# Fitting an Antibody to the Loops of RBM26

A site built mostly from polar loops poses an awkward chemical problem. Its charged groups and amides are comfortable in water, and a binder must replace the hydrogen bonds it strips away while finding little hydrophobic surface to bury. The site considered here, on human RNA-binding protein 26 (RBM26), mixes lysine, arginine, glutamate and asparagine side chains with a single aromatic ring.

The target sequence is: TKLELRKVPPELNNISKLNEHFSRFGTLVNLQVAYNGDPEGALIQFATYEEAKKAISSTEAVLNNRFIKVYWHRE

The starting antibody Fv is: VH: QVQLQESGAGLVKPSETLSLTCGVAGGSFSGYYWSWIRQPPGKGLEWIGEIYHSGSTNYNPSLKSRVTISVDTSKSQFSLKLSSVTAADTAVYYCARLGYSYFPSWGYFDYWGQGTLVTVSS VL: DIQMTQSPSILSASVGDRVTITCRASQSISSWLAWYQQKPGKAPTLVIYDASSLESGVPSRFSGTESGTEFTLTISSLQPDDFATYYCQQYDSWPLTFGQGTKLEIK

Predicted structure:
Amino acid sequence: TKLELRKVPPELNNISKLNEHFSRFGTLVNLQVAYNGDPEGALIQFATYEEAKKAISSTEAVLNNRFIKVYWHRE
Amino acid sequence: QVQLQESGAGLVKPSETLSLTCGVAGGSFSGYYWSWIRQPPGKGLEWIGEIYHSGSTNYNPSLKSRVTISVDTSKSQFSLKLSSVTAADTAVYYCARLGYSYFPSWGYFDYWGQGTLVTVSS
Amino acid sequence: DIQMTQSPSILSASVGDRVTITCRASQSISSWLAWYQQKPGKAPTLVIYDASSLESGVPSRFSGTESGTEFTLTISSLQPDDFATYYCQQYDSWPLTFGQGTKLEIK
């Protein structure tokens, strides 16, 4: 249910911007900016797998920047 | 299935604006990025920029000050304007679709137009 | 910008040869690399995406591999139809950039 973002420009890597984009796909239960010490990283957690799957399968660019990479988070 | 076709004037005078249109047929226009790429004769490929169907653009920094890409989704078309051209802008210009890979990548070109030569000359 | 350096610039080979073309990225690009084939007077066509995935309709003699920042296109048994210029292209970072090309000439 967790997605990991990489290459988020630091000026866009904030809770309000990421919440605005990702809440379109479902209910967010966790959102961490600068994840794991990476100023360009973030963690997004949805309430359900289906919501996370919808988000990662979208062709819509995160924050209008298609070079922001979205991955399934691995424990 | 998806077909792209470039159109526009093949000869442009120095200092004027190069203008091309790409028509897209045989597939969905929405949900994709659409790109312009050029190739000077006998040389390699240079990405010019891209546009999403909503109008959002990204441009190569080397050309950004002179490039405008626009879209008309009702006609399934997108266009290129390159201002203040010189002989260095002589090239074959291609339009292309950015493909969506299975997971998690996005950024290769799966369909290309046939290309159109634009010559910048007096 | 990520620079993509191809080698060799020109490769001469005979029908039936196994040929290898390399592309090196100036920084890590993960697997976000494509290979294109371009015949004279034609648009490029996609051969390999995601470093090693074969595009539909491309003969199985084409393959791609990666090791660190070095990417390799291999043709296991060269055919006359494979005469072309080959380009790599990274899509890890903006702006998208291409290698300078490798011209494959059949002896």

Residues are numbered sequentially along each chain, not by an antibody convention. Every structure and every effect on binding described here is a computed prediction, not a measurement. Each design applies one or more swaps to the current lead, initially the starting antibody, and is compared with it.

## The third loops and heavy-chain CDR-H2

Design 1 combines heavy-chain Y108A+Y111I with light-chain W94Y, and the predicted complex is as poor as before. Neither this variant nor the starting antibody settles into a reliable pose, so there are no contacts with which to interpret the changed aromatic side chains. The swaps are dropped.

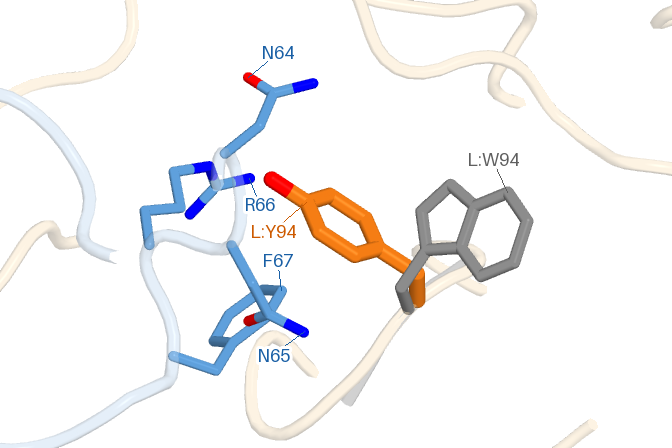
Light-chain W94Y near target Asn64, Asn65, Arg66 and Phe67, with the old binder laid onto the new pose, the old side chain gray, the new one orange and target residues blue. Only one of the repeated predictions is pictured each time, with dashes for its possible hydrogen bonds; some don't hold up in repeat predictions, and the text doesn't count them.

Where heavy-chain S54R + light-chain W94Y is made, in design 2, predicted affinity climbs. CDR-H2 gains a long, positive side chain, and CDR-L3 trades an indole for a smaller phenol. The pose is still uncertain, so the gain cannot be traced to a contact or assigned to either swap. The pair is carried forward as the current lead.

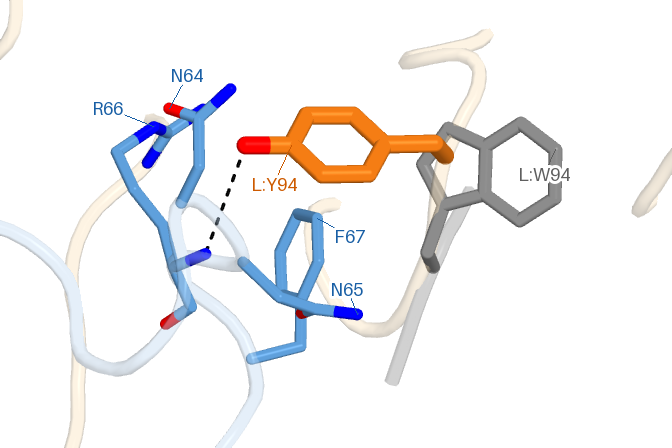
Light-chain W94Y with target Asn64, Asn65, Arg66 and Phe67.

Predicted affinity for design 3, heavy-chain R54S + light-chain Q27R, goes down slightly. In effect, an arginine moves from CDR-H2 to CDR-L1 while net charge stays constant. This hints that placement matters, although no dependable pose shows why. The lead is unchanged.

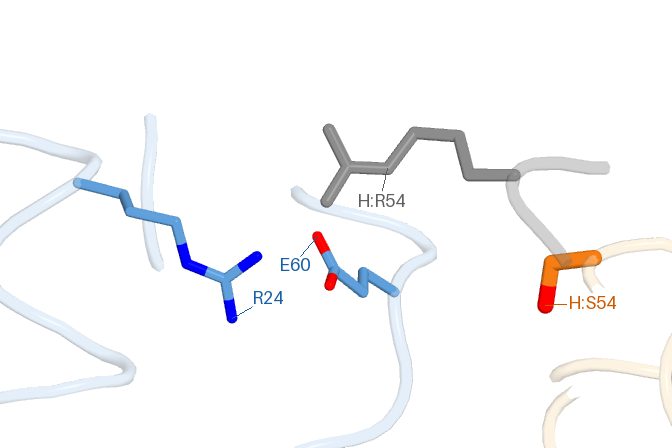
Heavy-chain R54S with target Arg24 and Glu60.

Design 4 carries heavy-chain H53R+R54S and is, by prediction, probably a looser binder than the current lead. Here the arginine shifts by just one position and replaces a histidine. With the binding geometry unresolved, the possible loss has no structural explanation, and the swaps are not kept.

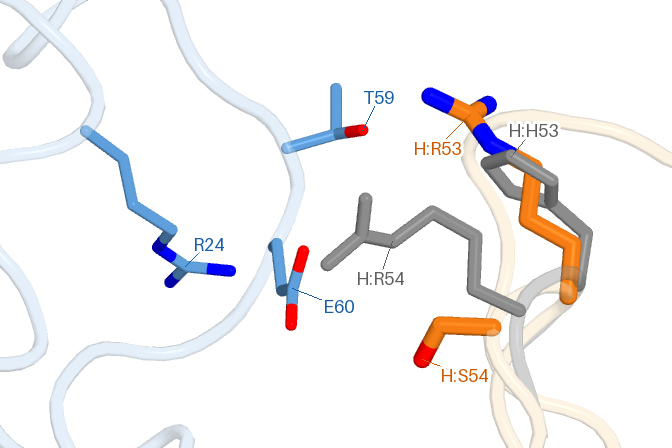
Heavy-chain H53R+R54S with target Arg24, Thr59 and Glu60.

## Heavy-chain CDR-H3 and its neighboring loops

In design 5, heavy-chain R54Q+Y100E destabilizes the modelled complex. The swaps remove a positive charge and replace an aromatic ring with a carboxylate. Either could be responsible, since the antibody cannot be placed reliably before or after. The lead stands.

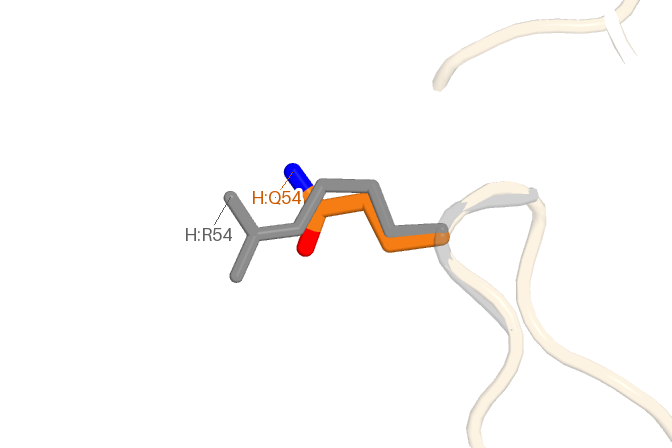
Heavy-chain R54Q, with the old binder laid onto the new pose and no target residue close enough to draw.

With heavy-chain R54S+L98H, design 6, expected affinity is roughly preserved. The pose remains unsettled and the lead is retained. Losing heavy-chain Arg54 is evidently not always costly, though the histidine at the base of CDR-H3 might be offsetting a small loss.

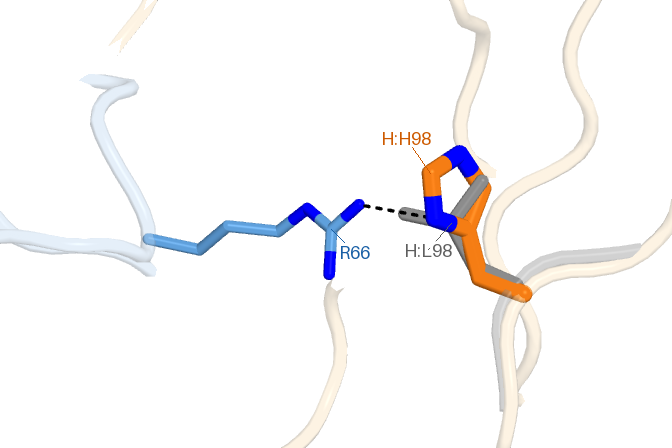
Heavy-chain L98H near target Arg66, with the old binder laid onto the new pose.

Predicted affinity for design 7, heavy-chain R54S+L98G+S105E with light-chain S93R, goes up sharply. A credible pose now appears where there was none. Heavy-chain Glu105 forms a salt bridge with target Lys69, and light-chain Arg93 forms one with target Glu40, so each new charge meets its opposite. Heavy-chain Gly98 makes a backbone hydrogen bond to target Arg66, while the restored heavy-chain Ser54 has no lasting contact.

A plausible reading is that removing the leucine side chain lets target Arg66 reach the main chain, while the charge pairs orient the antibody. Because the swaps arrive together, none can claim the gain alone. This design becomes the current lead.

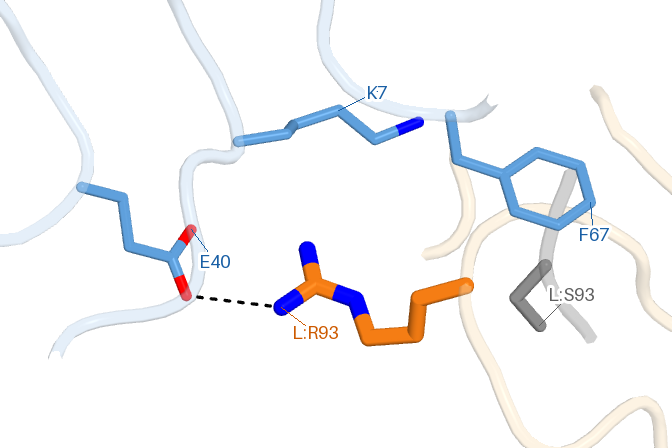
Light-chain S93R with target Lys7, Glu40 and Phe67.

## Heavy-chain side chains in CDR-H1 and CDR-H3

Design 8 introduces heavy-chain S101Y and is predicted to bind more loosely than the current lead. The serine only grazes target Thr59, whereas the tyrosine packs against it. Heavy-chain Pro104 also gains packing and a backbone hydrogen bond with target Arg66.

However, heavy-chain Tyr102 loses its own hold on target Thr59, and the salt bridge between heavy-chain Glu105 and target Lys69 disappears. The larger ring seems to displace its neighbor and rearrange the loop, at a cost greater than the new contacts repay. Serine stays.

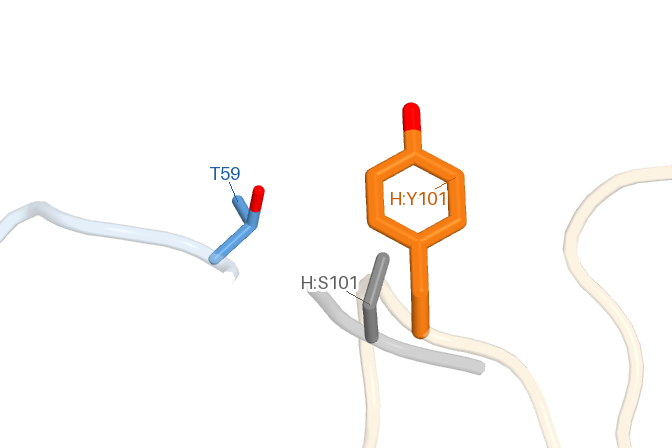
Heavy-chain S101Y with target Thr59.

Heavy-chain G31R+F103Y, design 9, leaves the predicted stability of the complex about unchanged. Heavy-chain Gly31 has no persistent contact, and the arginine replacing it merely brushes target Thr59, which offers no countercharge. Position 103 makes no steady contact with either ring. Neither swap is adopted.

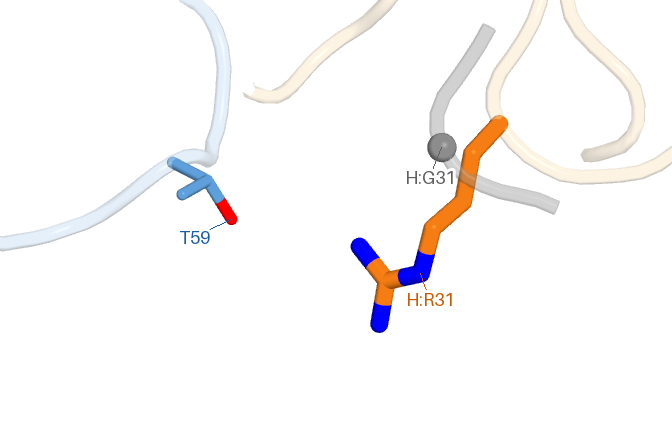
Heavy-chain G31R with target Thr59.

Where heavy-chain Y108W is made, in design 10, computed affinity climbs. As the only swap, it earns the credit, but the contacts do not explain it: neither tyrosine nor tryptophan consistently touches the target. The larger indole may support CDR-H3 from within the antibody, though that is conjecture. This variant becomes the current lead.

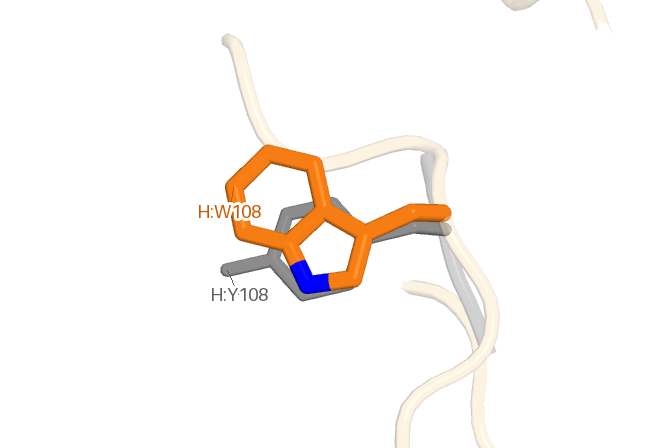
Heavy-chain Y108W, with no target residue close enough to draw.

Predicted affinity for design 11, heavy-chain F103Y alone, stays about the same. The phenylalanine has no regular partner on the target, and adding a hydroxyl does not find one. The result agrees with design 9, and the lead keeps phenylalanine.

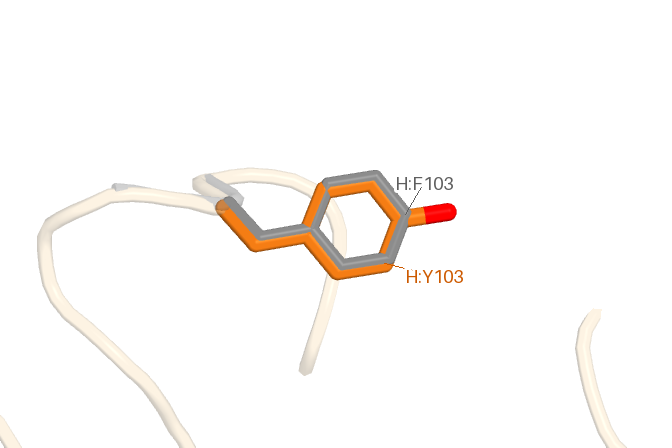
Heavy-chain F103Y, with no target residue within drawing range.

## Light-chain CDR-L3

Design 12 carries light-chain Y91V+D92Y+Y94I and is modelled as a far looser binder than the current lead. In the lead, light-chain Asp92 engages target Lys7 through a salt bridge and a backbone hydrogen bond. Light-chain Tyr94 lies against target Asn65 and Phe67, and light-chain Tyr91 lightly touches that same phenylalanine. After the swaps, the antibody no longer has a reliable pose.

Tyrosine cannot supply the aspartate's charge, and branched aliphatic side chains lack the flat faces that suit an amide or a phenyl ring. These changes plausibly contribute to the loss, but their shares cannot be separated. All are discarded.

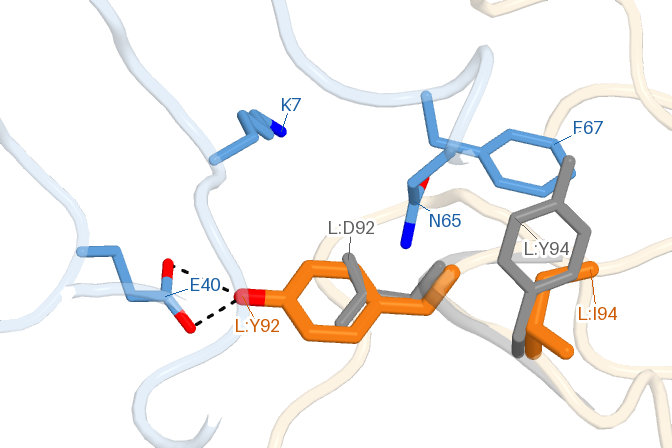
Light-chain D92Y+Y94I near target Lys7, Glu40, Asn65 and Phe67, with the old binder laid onto the new pose.

## The middle of heavy-chain CDR-H3

In design 13, heavy-chain F103Y+P104T greatly destabilizes the predicted complex. Position 103 again lacks steady contact, and since F103Y alone is neutral, suspicion falls on P104T. The proline barely reaches target Arg66 and Lys69, while the threonine gains a backbone hydrogen bond to that lysine, so contacts alone do not account for the loss. Proline restricts backbone rotation and may hold this loop in a useful shape. The lead is retained.

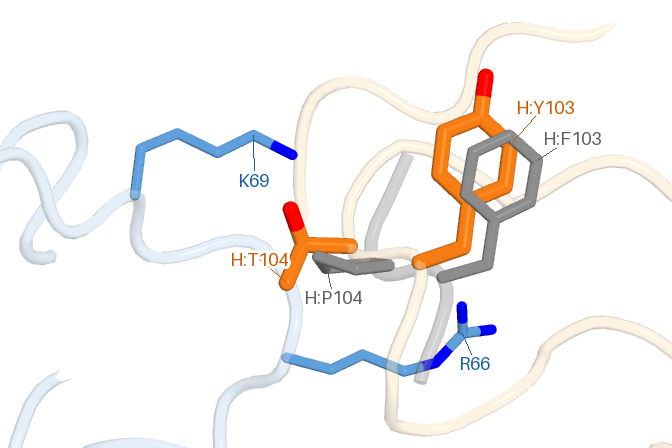
Heavy-chain F103Y+P104T with target Arg66 and Lys69.

With heavy-chain Y100F+F103Y, design 14, modelled affinity is essentially preserved. One ring loses a hydroxyl and another gains one, but neither engages the target steadily before or after. The swaps are not carried forward.

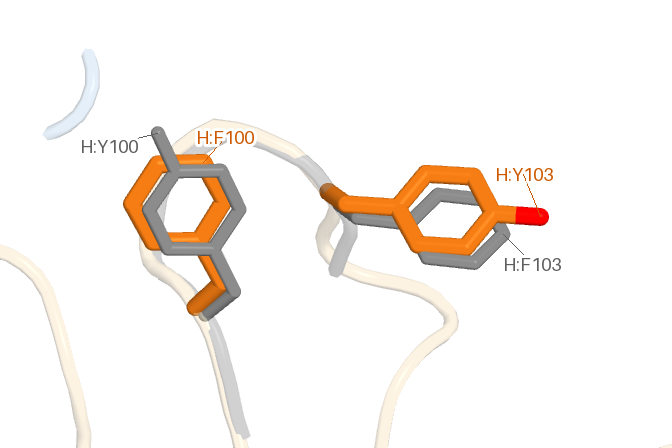
Heavy-chain Y100F+F103Y, with no target residue near enough to show.

Predicted affinity for design 15, heavy-chain Y100F alone, stays about the same. Position 100 remains without a stable target contact, which suggests that its hydroxyl is dispensable. Elsewhere, light-chain Tyr91 now packs against target Phe67, with no evident benefit. The lead is unchanged.

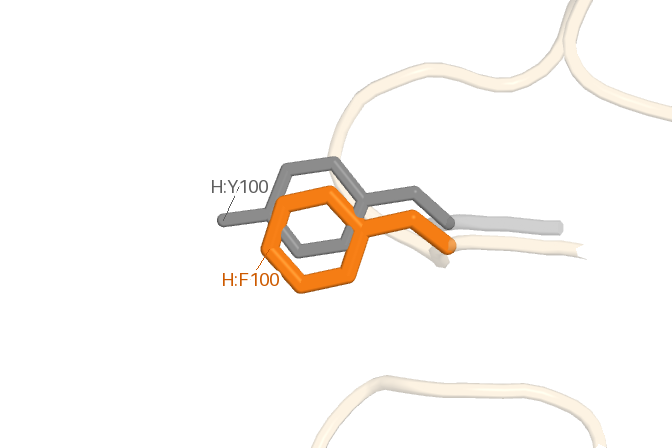
Heavy-chain Y100F, with no target residue close enough to draw.

## The interface as a whole

The best design overall is design 10, which differs from the start by heavy-chain L98G+S105E+Y108W and light-chain S93R+W94Y. It is predicted to bind far better than the starting antibody, with moderate confidence in its interface.

Its sequence is: VH: QVQLQESGAGLVKPSETLSLTCGVAGGSFSGYYWSWIRQPPGKGLEWIGEIYHSGSTNYNPSLKSRVTISVDTSKSQFSLKLSSVTAADTAVYYCARGGYSYFPEWGWFDYWGQGTLVTVSS VL: DIQMTQSPSILSASVGDRVTITCRASQSISSWLAWYQQKPGKAPTLVIYDASSLESGVPSRFSGTESGTEFTLTISSLQPDDFATYYCQQYDRYPLTFGQGTKLEIK

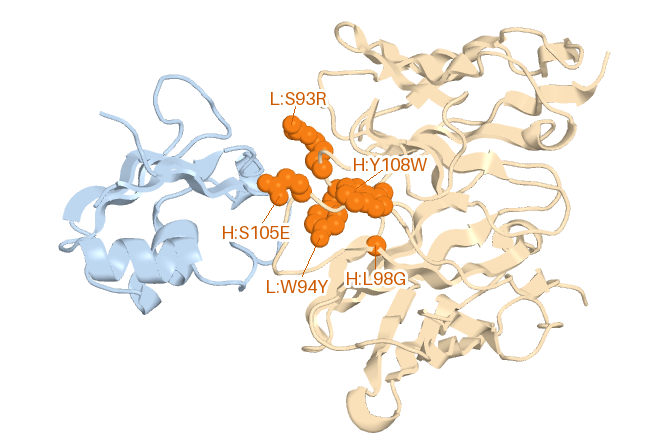
The whole final complex, with the target pale blue, the binder pale orange and side chains that differ from the start as orange spheres.

The predictions favor a heavy chain that surrounds target Arg66. Heavy-chain Glu50 supplies the countercharge, Tyr33 offers a ring to pack against, and Gly98 and Trp106 make backbone hydrogen bonds, which glycine's small size may assist. Heavy-chain Thr57 and Asn58 hydrogen-bond with target Asn64, and heavy-chain Tyr102 covers target Thr59.

In the light chain, they favor complementary charges beside a packing surface. An acid at light-chain position 92 meets target Lys7, and a base at 93 meets target Glu40. Light-chain Tyr94 and Leu96 rest against target Phe67, with the tyrosine also covering target Asn65.

Within heavy-chain CDR-H3, the favored residues are a small serine at 101, proline at 104 and tryptophan at 108, although none makes much direct contact. Glutamate is retained at 105, but its salt bridge to target Lys69, seen in design 7, is not among the final design's contacts. Heavy-chain positions 100 and 103 accept either phenylalanine or tyrosine. The predictions argue against a bulky ring at heavy-chain position 101, against replacing heavy-chain Pro104, and against exchanging the acid and tyrosines of light-chain CDR-L3 together.